# Mutations in an antibody Fv against a Brevibacillus YabP/YqfC family sporulation protein

Target, the YabP/YqfC family sporulation protein: MSNKHELIMVNRNKVQVSGVKDIVSLDDTSITLETTNGFLEVSGEKLKVTNLNLETGEVSIIGEVVEIKYLT

Starting Fv, with heavy and light chains each numbered sequentially: VH: EVQLQQSGPELVKPGASVKISCKASGYTSTIYYMNWVKQSHGKSLEWIGDILAYFGKTSYNQKFKARATLTVDKSSSTAYMELRSLTSEDSAVYYCVKTTNDGFFGDIMDVWGTGTTVTVSS VL: DIVMTQSPASLAVSLGQRATISCRASKSVTEYDENTLHWYQQKPGQPPKLLIYLASNLHSGVPVRFSGSGSGTDFTLNIHPVEEEDVATYYCQHSYDDTRTFGSGTKLEIK

The predicted pose of the binder on its target:
Amino acid sequence: MSNKHELIMVNRNKVQVSGVKDIVSLDDTSITLETTNGFLEVSGEKLKVTNLNLETGEVSIIGEVVEIKYLT
Amino acid sequence: EVQLQQSGPELVKPGASVKISCKASGYTSTIYYMNWVKQSHGKSLEWIGDILAYFGKTSYNQKFKARATLTVDKSSSTAYMELRSLTSEDSAVYYCVKTTNDGFFGDIMDVWGTGTTVTVSS
Amino acid sequence: DIVMTQSPASLAVSLGQRATISCRASKSVTEYDENTLHWYQQKPGQPPKLLIYLASNLHSGVPVRFSGSGSGTDFTLNIHPVEEEDVATYYCQHSYDDTRTFGSGTKLEIK
């Protein structure tokens, strides 16, 4: 298992995140993830987590992404 | 490898409620969304709603939203669907269905439960 | 909102021939560049079983004689060659915009 944190976004509507330790919060406009490299906020509309595997540290998100921000 | 075992058949009276269980075994690391689907005799399949077991977040087909409640007991890996105010039109087979994990589109229903027959008698 | 129309309602095909089942959506079911249309097989007395997801992807363990095609509003399931074990009802289903609607089904029989 890799401790690497990677973020891949395709067309602002598909986001793959690795190095995820936990999902802190989840709603249609904001998803906050705890990662090995800090807390990550994905903001937008119609957001949905489509894959969640905390053993591998992988999360997939679809929706209309507006902002991706690391929270200190 | 995941298997979904549902509770046995139910015979109920109009106006009553039913609560159907769906137990997951052969566990993968993630239960993404548990869906519930109705199949009436002589009719197609109808999606009732889903629940994200990790957070208990639910979505419902508007047709069922007033009468259906989806819950999950994570300690027993068991999902529940309660349907209230039953009428004869609710007589059907009810399935729980787990979505697949395929990366970007994990809302594809791939593992179906054994089905629970509900009969609403007069 | 989206009406799923399957045709034909029933189909009788000789062993070894091709079965073609059509599914039409009343509006496009393309979401985020994916055709959110799926196919299921239901044999008598059994739950439905996923065959094809996202219009053309064969689900694990499904024989290659099943194939799906189409985009937007028009989709096709093909079975070639048809075998006795394929006697079943086939359903299309979209998952567009967080809603899910099934077609009315196509019953396949061997003639």
């Amino acid at each position: 298992m890799s401790n690497k944190h990677e973020l891949i976004m395709v067309n602002r509507n598909k986001v793959q995140v690795s190095g995820v330790k936990d999902i802190v919060s989840l709603d249609d406009t904001s998803i906050t993830l705890e990662t090995t490299n800090g807390f990550l906020e994905v903001s937008g509309e119609k957001l949905k987590v489509t894959n969640l595997n905390l053993e591998t540290g992988e999360v997939s998100i679809i929706g209309e992404v507006v902002e991706i921000k690391y929270l200190t | 490898e995941v298997q979904l075992q549902q509770s046995g058949p139910e015979l109920v009276k109009p106006g009553a409620s039913v609560k159907i269980s769906c137990k997951a075994s052969g566990y993968t690391s993630t239960i993404y969304y548990m869906n519930w689907v109705k199949q009436s005799h002589g009719k197609s399949l109808e999606w009732i709603g889903d629940i994200l077991a990790y957070f208990g977040k639910t979505s419902y087909n508007q047709k069922f939203k007033a009468r259906a409640t989806l819950t999950v007991d994570k300690s027993s890996s068991t999902a529940y669907m309660e349907l209230r105010s039953l009428t004869s039109e609710d007589s059907a087979v009810y399935y729980c269905v787990k979505t697949t994990n395929d990366g970007f589109f994990g809302d594809i229903m791939d593992v179906w439960g054994t089905g629970t027959t509900v009969t609403v008698s007069s | 909102d989206i009406v799923m129309t399957q045709s034909p309602a029933s189909l009788a095909v000789s062993l070894g021939q091709r079965a073609t089942i059509s599914c039409r959506a009343s509006k496009s079911v393309t979401e985020y560049d994916e055709n959110t249309l799926h196919w299921y097989q239901q044999k008598p007395g059994q739950p439905p079983k996923l065959l094809i997801y996202l219009a053309s992807n064969l689900h694990s363990g499904v024989p290659v004689r099943f194939s799906g095609s189409g985009s937007g509003t028009d989709f096709t399931l093909n079975i070639h060659p048809v075998e006795e074990e394929d006697v079943a009802t086939y359903y299309c289903q979209h998952s567009y915009d967080d809603t899910r609607t099934f077609g009315s089904g196509t019953k396949l029989e061997i003639k």

All structures and binding effects described here were predicted computationally, not measured in a laboratory.

## Heavy Asn101→Val / light Asp97→Arg

Heavy Asn101 in CDR-H3 hydrogen-bonded to target Asn51, and light Asp97 in CDR-L3 formed a salt bridge with target Lys46. Together, the mutations left predicted affinity about the same, so the starting design remained the incumbent. Val101 made no stable contact, Arg97 put a positive charge near target Lys46, and light Asp98 lost its salt bridge to target Lys48. New packing of heavy Tyr27 against target Glu55 may have compensated.

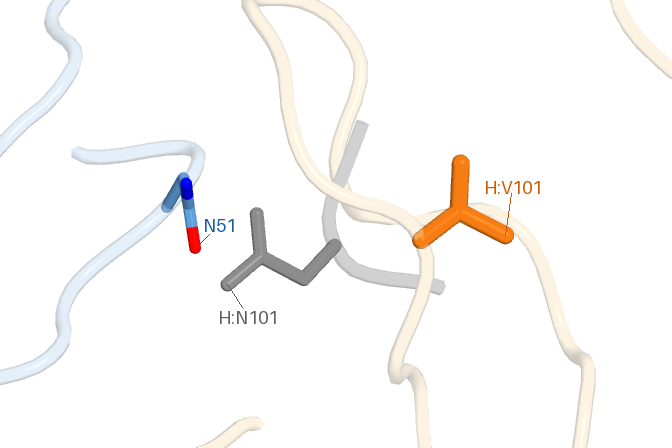
Heavy Asn101→Val, with the old side chain gray, the new one orange and target Asn51 blue. Here and below, any dashes link polar atoms that lie close in one sampled model; a bond that most other predictions lack is treated as absent in the text.

## Heavy Tyr54→Ile

Heavy Tyr54 in CDR-H2 hydrogen-bonded to target Asp22. The variant's predicted affinity fell behind the incumbent's, and it was dropped. Its pose was uncertain, but isoleucine's lack of a hydroxyl for that bond is a possible cause.

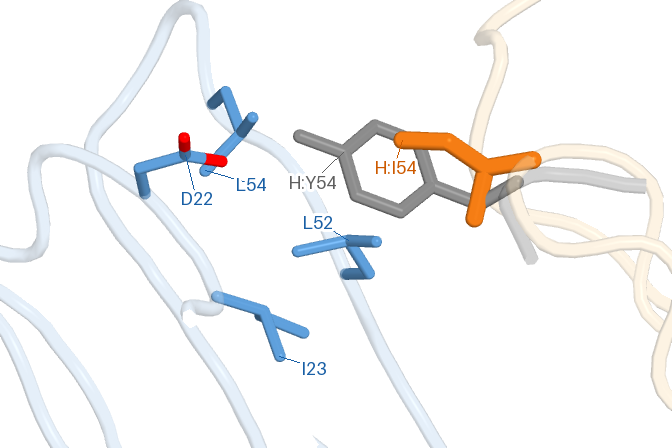
Heavy Tyr54→Ile, overlaid on the earlier pose, with target Asp22, Ile23, Leu52 and Leu54.

## Heavy Gly103→Ser

The backbone of heavy Gly103 in CDR-H3 hydrogen-bonded to target Thr50. Modelled binding after the mutation was essentially unchanged, and the incumbent stood. Ser103 only grazed target Asn51, suggesting that a small side chain was tolerated but added little.

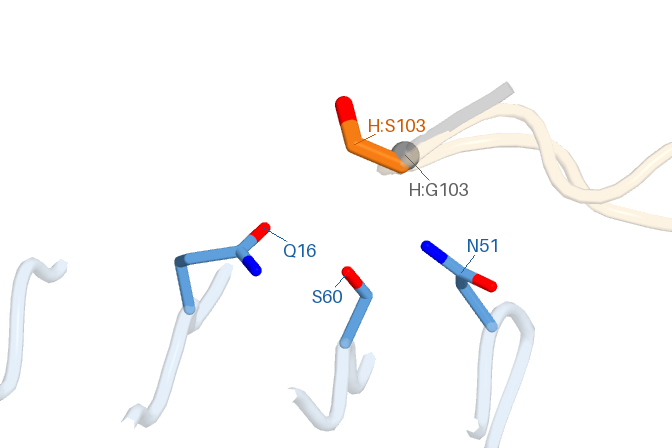
Heavy Gly103→Ser with target Gln16, Asn51 and Ser60.

## Heavy Tyr33→Phe

Heavy Tyr33 in CDR-H1 rested against target Lys48 and hydrogen-bonded to the backbone of target Val49. The mutation was beneficial for predicted binding and was carried forward. The pose shifted, laying Phe33 along target Val49, Thr50 and Asn51. Heavy Thr30 gained a hydrogen bond to target Glu55, and heavy Tyr32 engaged target Asn53 and Leu54, although light Asp97 lost its salt bridge. Removing the hydroxyl probably freed the ring to settle against this strand.

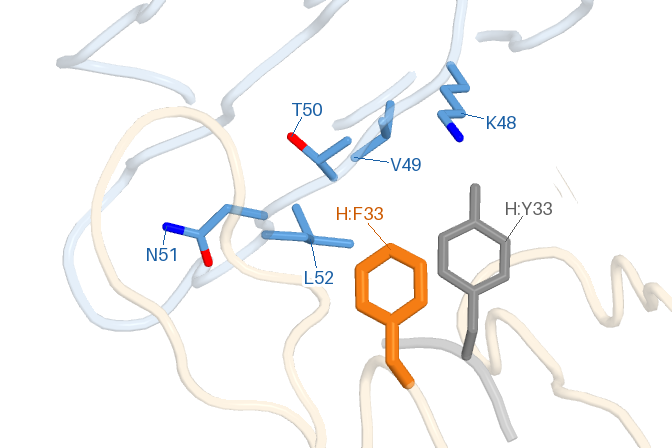
Heavy Tyr33→Phe with target Lys48 through Leu52.

## Heavy Asp102→Ser

Heavy Asp102 in CDR-H3 made only marginal contact with target Asn51. With serine in place, the design was predicted to engage the target better and became the incumbent. Ser102 was equally peripheral, while heavy Tyr32 gained packing against target Leu54. The contacts at the mutated position did not explain the improvement.

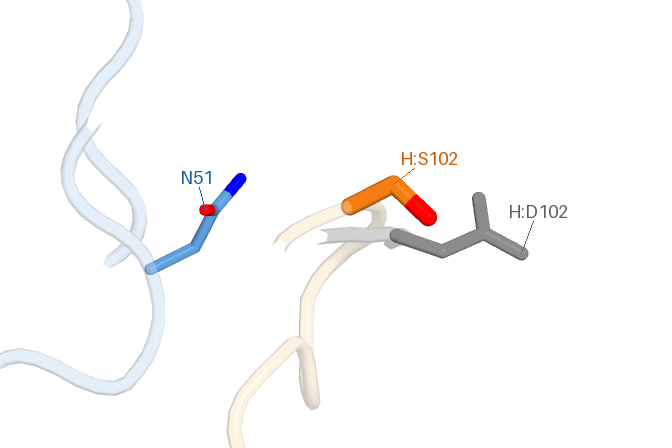
Heavy Asp102→Ser with target Asn51.

## Heavy Asn101→Gly / light Asp33→Glu

Heavy Asn101 now hydrogen-bonded to target Asn51 through its backbone and also to the backbone of target Leu52. Light Asp33 in CDR-L1 hydrogen-bonded to target Asn11. The pair improved predicted affinity, and both were kept. Gly101 retained the bond to target Asn51, while Glu33 hydrogen-bonded to target Asn11 and Asn13 and formed a salt bridge with target Lys14. Glutamate's longer reach plausibly helped, but neither mutation was tested alone.

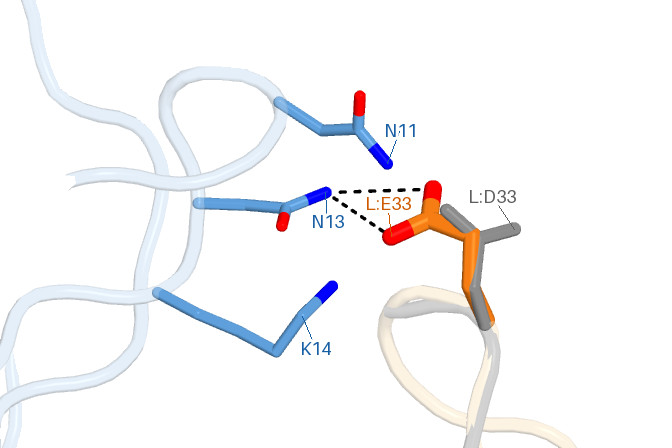
Light Asp33→Glu with target Asn11, Asn13 and Lys14.

## Heavy Phe104→Gln / light Glu33→Asn

Heavy Phe104 in CDR-H3 lay against target Val10, Lys14, Val15 and Gln16, its backbone bonded to target Thr50. Light Glu33 held target Asn11, Asn13 and Lys14. Predicted affinity came out far behind the incumbent's, and the design was discarded. No reliable pose emerged. Losing the ring, the charge or both could have been responsible.

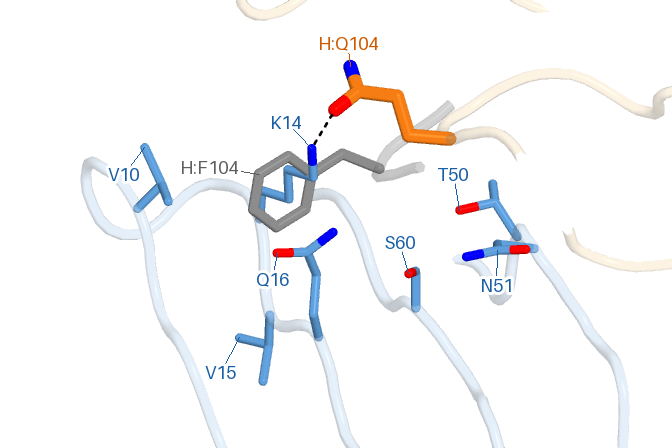
Heavy Phe104→Gln with target residues including Val10, Lys14, Val15 and Gln16.

## Heavy Gly106→Asp

Heavy Gly106 in CDR-H3 brushed target Thr50 and Asn51. Computed binding after the mutation was greatly reduced, and glycine stayed. Asp106 scarcely reached target Thr50. Heavy Asp107 gained a salt bridge to target Lys48, but heavy Thr30 and Tyr32 lost contacts with target Asn53 through Glu55. A side chain here may have disturbed the loop's fit.

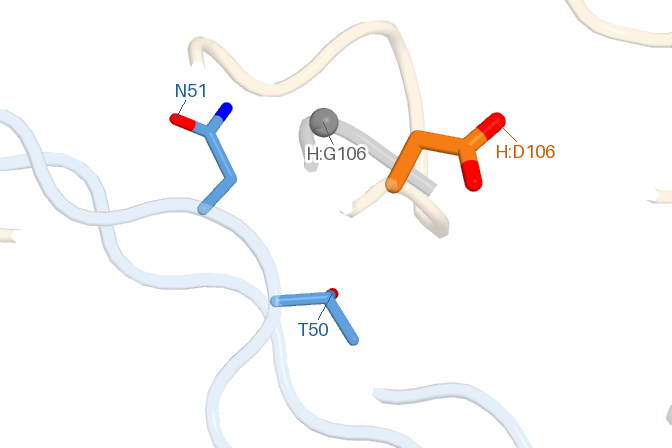
Heavy Gly106→Asp with target Thr50 and Asn51.

## Heavy Phe33→Thr

Heavy Phe33 covered target Val49, Thr50 and Asn51. The mutation was strongly detrimental to predicted binding and was rejected. Thr33 found no lasting contact, and heavy Thr30 and Tyr32 lost interactions, although heavy Ile31 reached target Leu52 and Leu54. Threonine was probably too small to replace an aromatic ring on this strand.

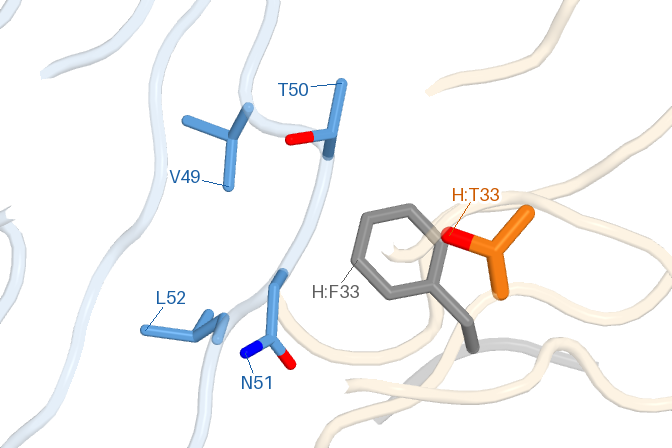
Heavy Phe33→Thr with target Val49 through Leu52.

## Light Tyr32→Ser

Light Tyr32 in CDR-L1 sat against target Asn13, Ile62 and Gly63, its backbone bonded to target Lys14. With serine there, modelled engagement was far worse, so tyrosine was retained. In a shifted pose, Ser32 contacted only target Lys14, through packing and a hydrogen bond, and the heavy-chain contacts rearranged. A small polar group apparently could not replace the ring's broad surface.

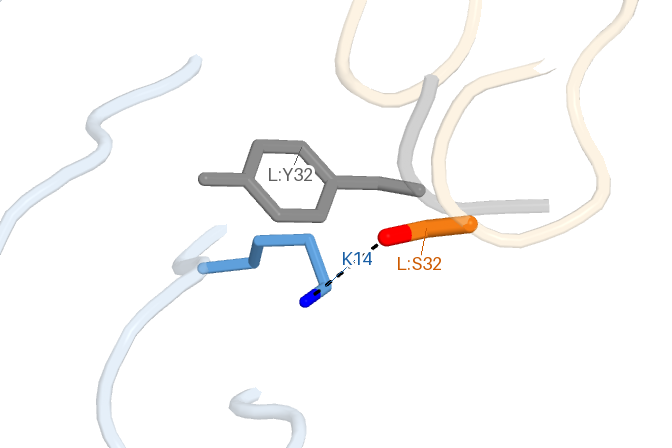
Light Tyr32→Ser with target Lys14, the old binder overlaid on the new pose.

## Heavy Gly101→Arg

Heavy Gly101 hydrogen-bonded to target Asn51 through its backbone. The mutation sharply weakened predicted affinity and was not kept. Arg101 only skimmed that residue, and heavy Thr28 lost the hydrogen bond to target Glu55 that had appeared with the incumbent. Since asparagine and valine had seemed tolerable in earlier designs, arginine's length or charge was the likely problem.

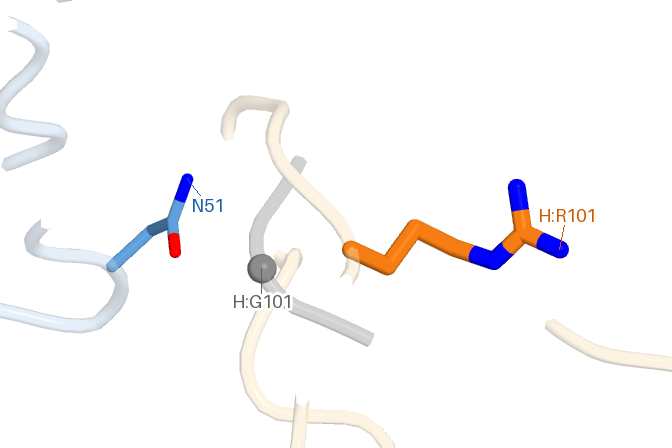
Heavy Gly101→Arg with target Asn51.

## Heavy Phe104→Ser

Heavy Phe104 covered target Val10 and Lys14 through Gln16. The serine variant's computed affinity trailed far behind that of the incumbent, which stood. The pose moved, Ser104 merely grazed target Asn51, and heavy Thr30 and Tyr32 lost contacts. The ring had probably anchored CDR-H3 on the target's strands.

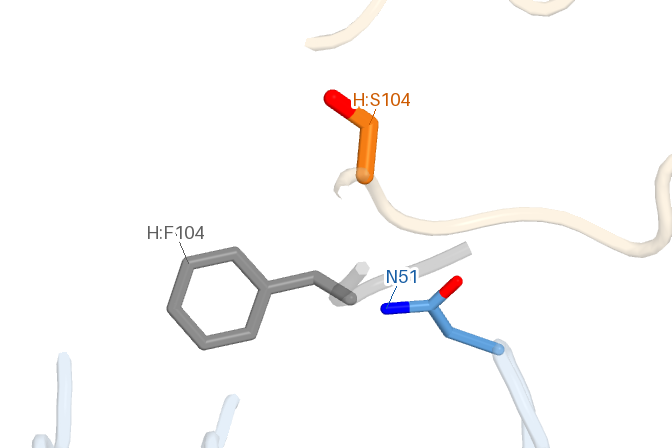
Heavy Phe104→Ser with target Asn51, the old binder overlaid on the new pose.

## Heavy Phe104→Leu

This mutation put an aliphatic side chain where the ring met target Val10 and Lys14 through Gln16. Predicted binding was much reduced, and the design was set aside. It could not be placed reliably on the target, so no contacts explained the loss, but hydrophobicity alone seemed insufficient.

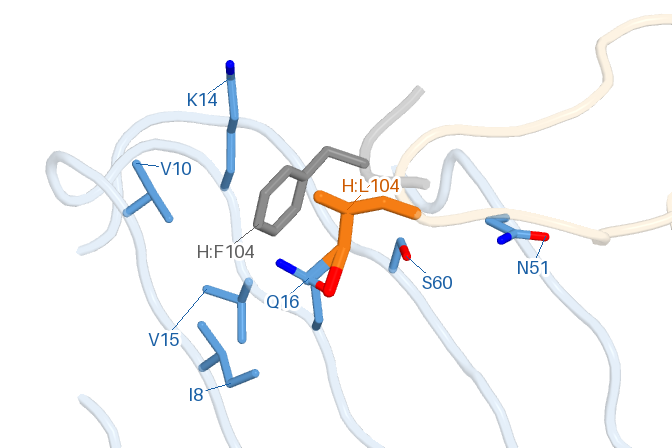
Heavy Phe104→Leu with target residues including Ile8, Val10 and Lys14 through Gln16.

## Heavy Phe104→Ile

Here a β-branched side chain replaced the ring on the same target patch. The mutation was highly detrimental to modelled binding, and phenylalanine remained. Ile104 packed against target Gln16 alone and lacked the backbone bond to target Thr50, suggesting that the patch needed a broad, flat side chain.

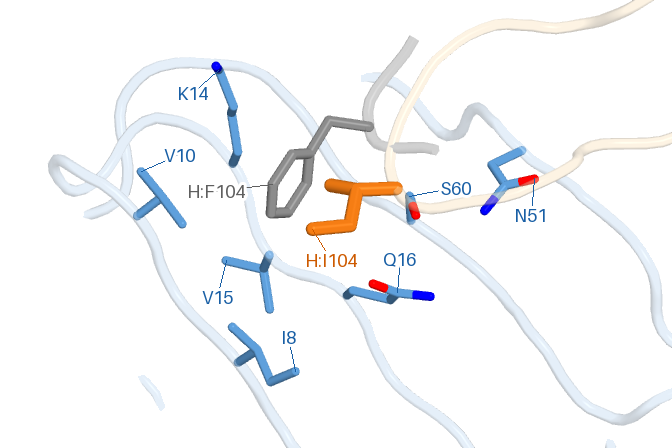
Heavy Phe104→Ile with target residues including Ile8, Val10 and Lys14 through Gln16.

## Heavy Tyr32→Trp / light Tyr32→Gln

Heavy Tyr32 in CDR-H1 lay along target Leu52 through Leu54, hydrogen-bonding to the Leu54 backbone. Light Tyr32 met target Asn13, Lys14, Ile62 and Gly63. With both replaced, predicted engagement was far worse, and neither mutation was adopted. No dependable pose was obtained. Loss of the light-chain ring may have contributed, as with serine, but tryptophan's effect could not be separated.

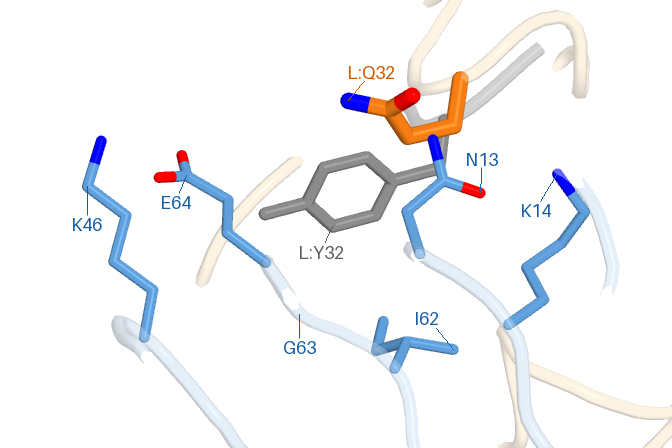
Light Tyr32→Gln, overlaid on the earlier pose, with target residues including Asn13, Lys14, Ile62 and Gly63.

## Heavy Gly106→Trp

Heavy Gly106 lightly contacted target Thr50 and Asn51. The mutation greatly weakened predicted affinity and was dropped. Trp106 reached target Ile62, but heavy Phe105 lost its packing there, and heavy Phe104 and Asp107 lost their backbone bonds to target Thr50. Together with the aspartate result, this suggested that the loop needed glycine's small size or flexibility.

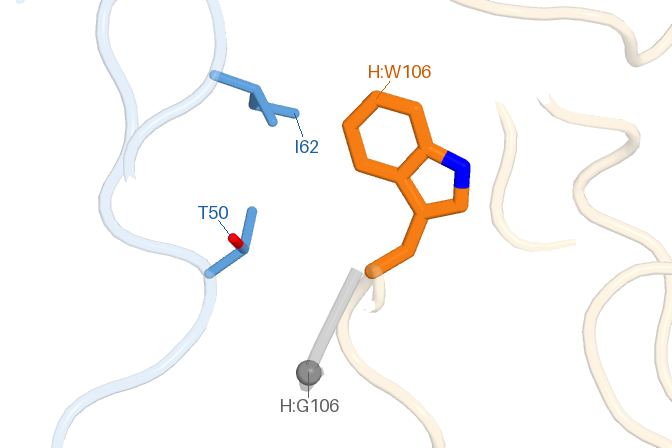
Heavy Gly106→Trp with target Thr50 and Ile62, the old binder overlaid on the new pose.

## Final design and what the predictions favor

The best design combined heavy Tyr33→Phe / Asn101→Gly / Asp102→Ser with light Asp33→Glu. Its pose was modelled with confidence, and its predicted binding far exceeded that of the start.

Final sequence: VH: EVQLQQSGPELVKPGASVKISCKASGYTSTIYFMNWVKQSHGKSLEWIGDILAYFGKTSYNQKFKARATLTVDKSSSTAYMELRSLTSEDSAVYYCVKTTGSGFFGDIMDVWGTGTTVTVSS VL: DIVMTQSPASLAVSLGQRATISCRASKSVTEYEENTLHWYQQKPGQPPKLLIYLASNLHSGVPVRFSGSGSGTDFTLNIHPVEEEDVATYYCQHSYDDTRTFGSGTKLEIK

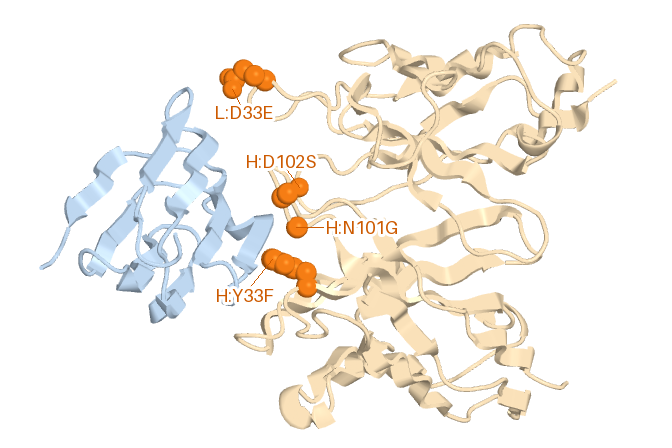
The final complex, with the target pale blue, the binder pale orange and the mutated side chains as orange spheres.

The predictions favored aromatic rings against the target's strands: heavy Phe104 on target Val10 and Lys14 through Gln16, heavy Phe33 on target Val49 through Asn51, and light Tyr32 on target Asn13, Ile62 and Gly63. Heavy Tyr32, Tyr54 and Phe55 extended this surface over target Leu52 through Leu54 and the strand around target Ile23. The favored design also had an acidic light Glu33 beside target Lys14, and small residues at heavy 101, 102 and 106 in a loop whose backbone bonded to target Thr50 and Asn51.

The predictions disfavored trading the rings at heavy 33, 54 and 104 or light 32 for the polar or aliphatic side chains tried. They also argued against arginine at heavy 101, and against added bulk or charge at heavy 106, even when new contacts appeared.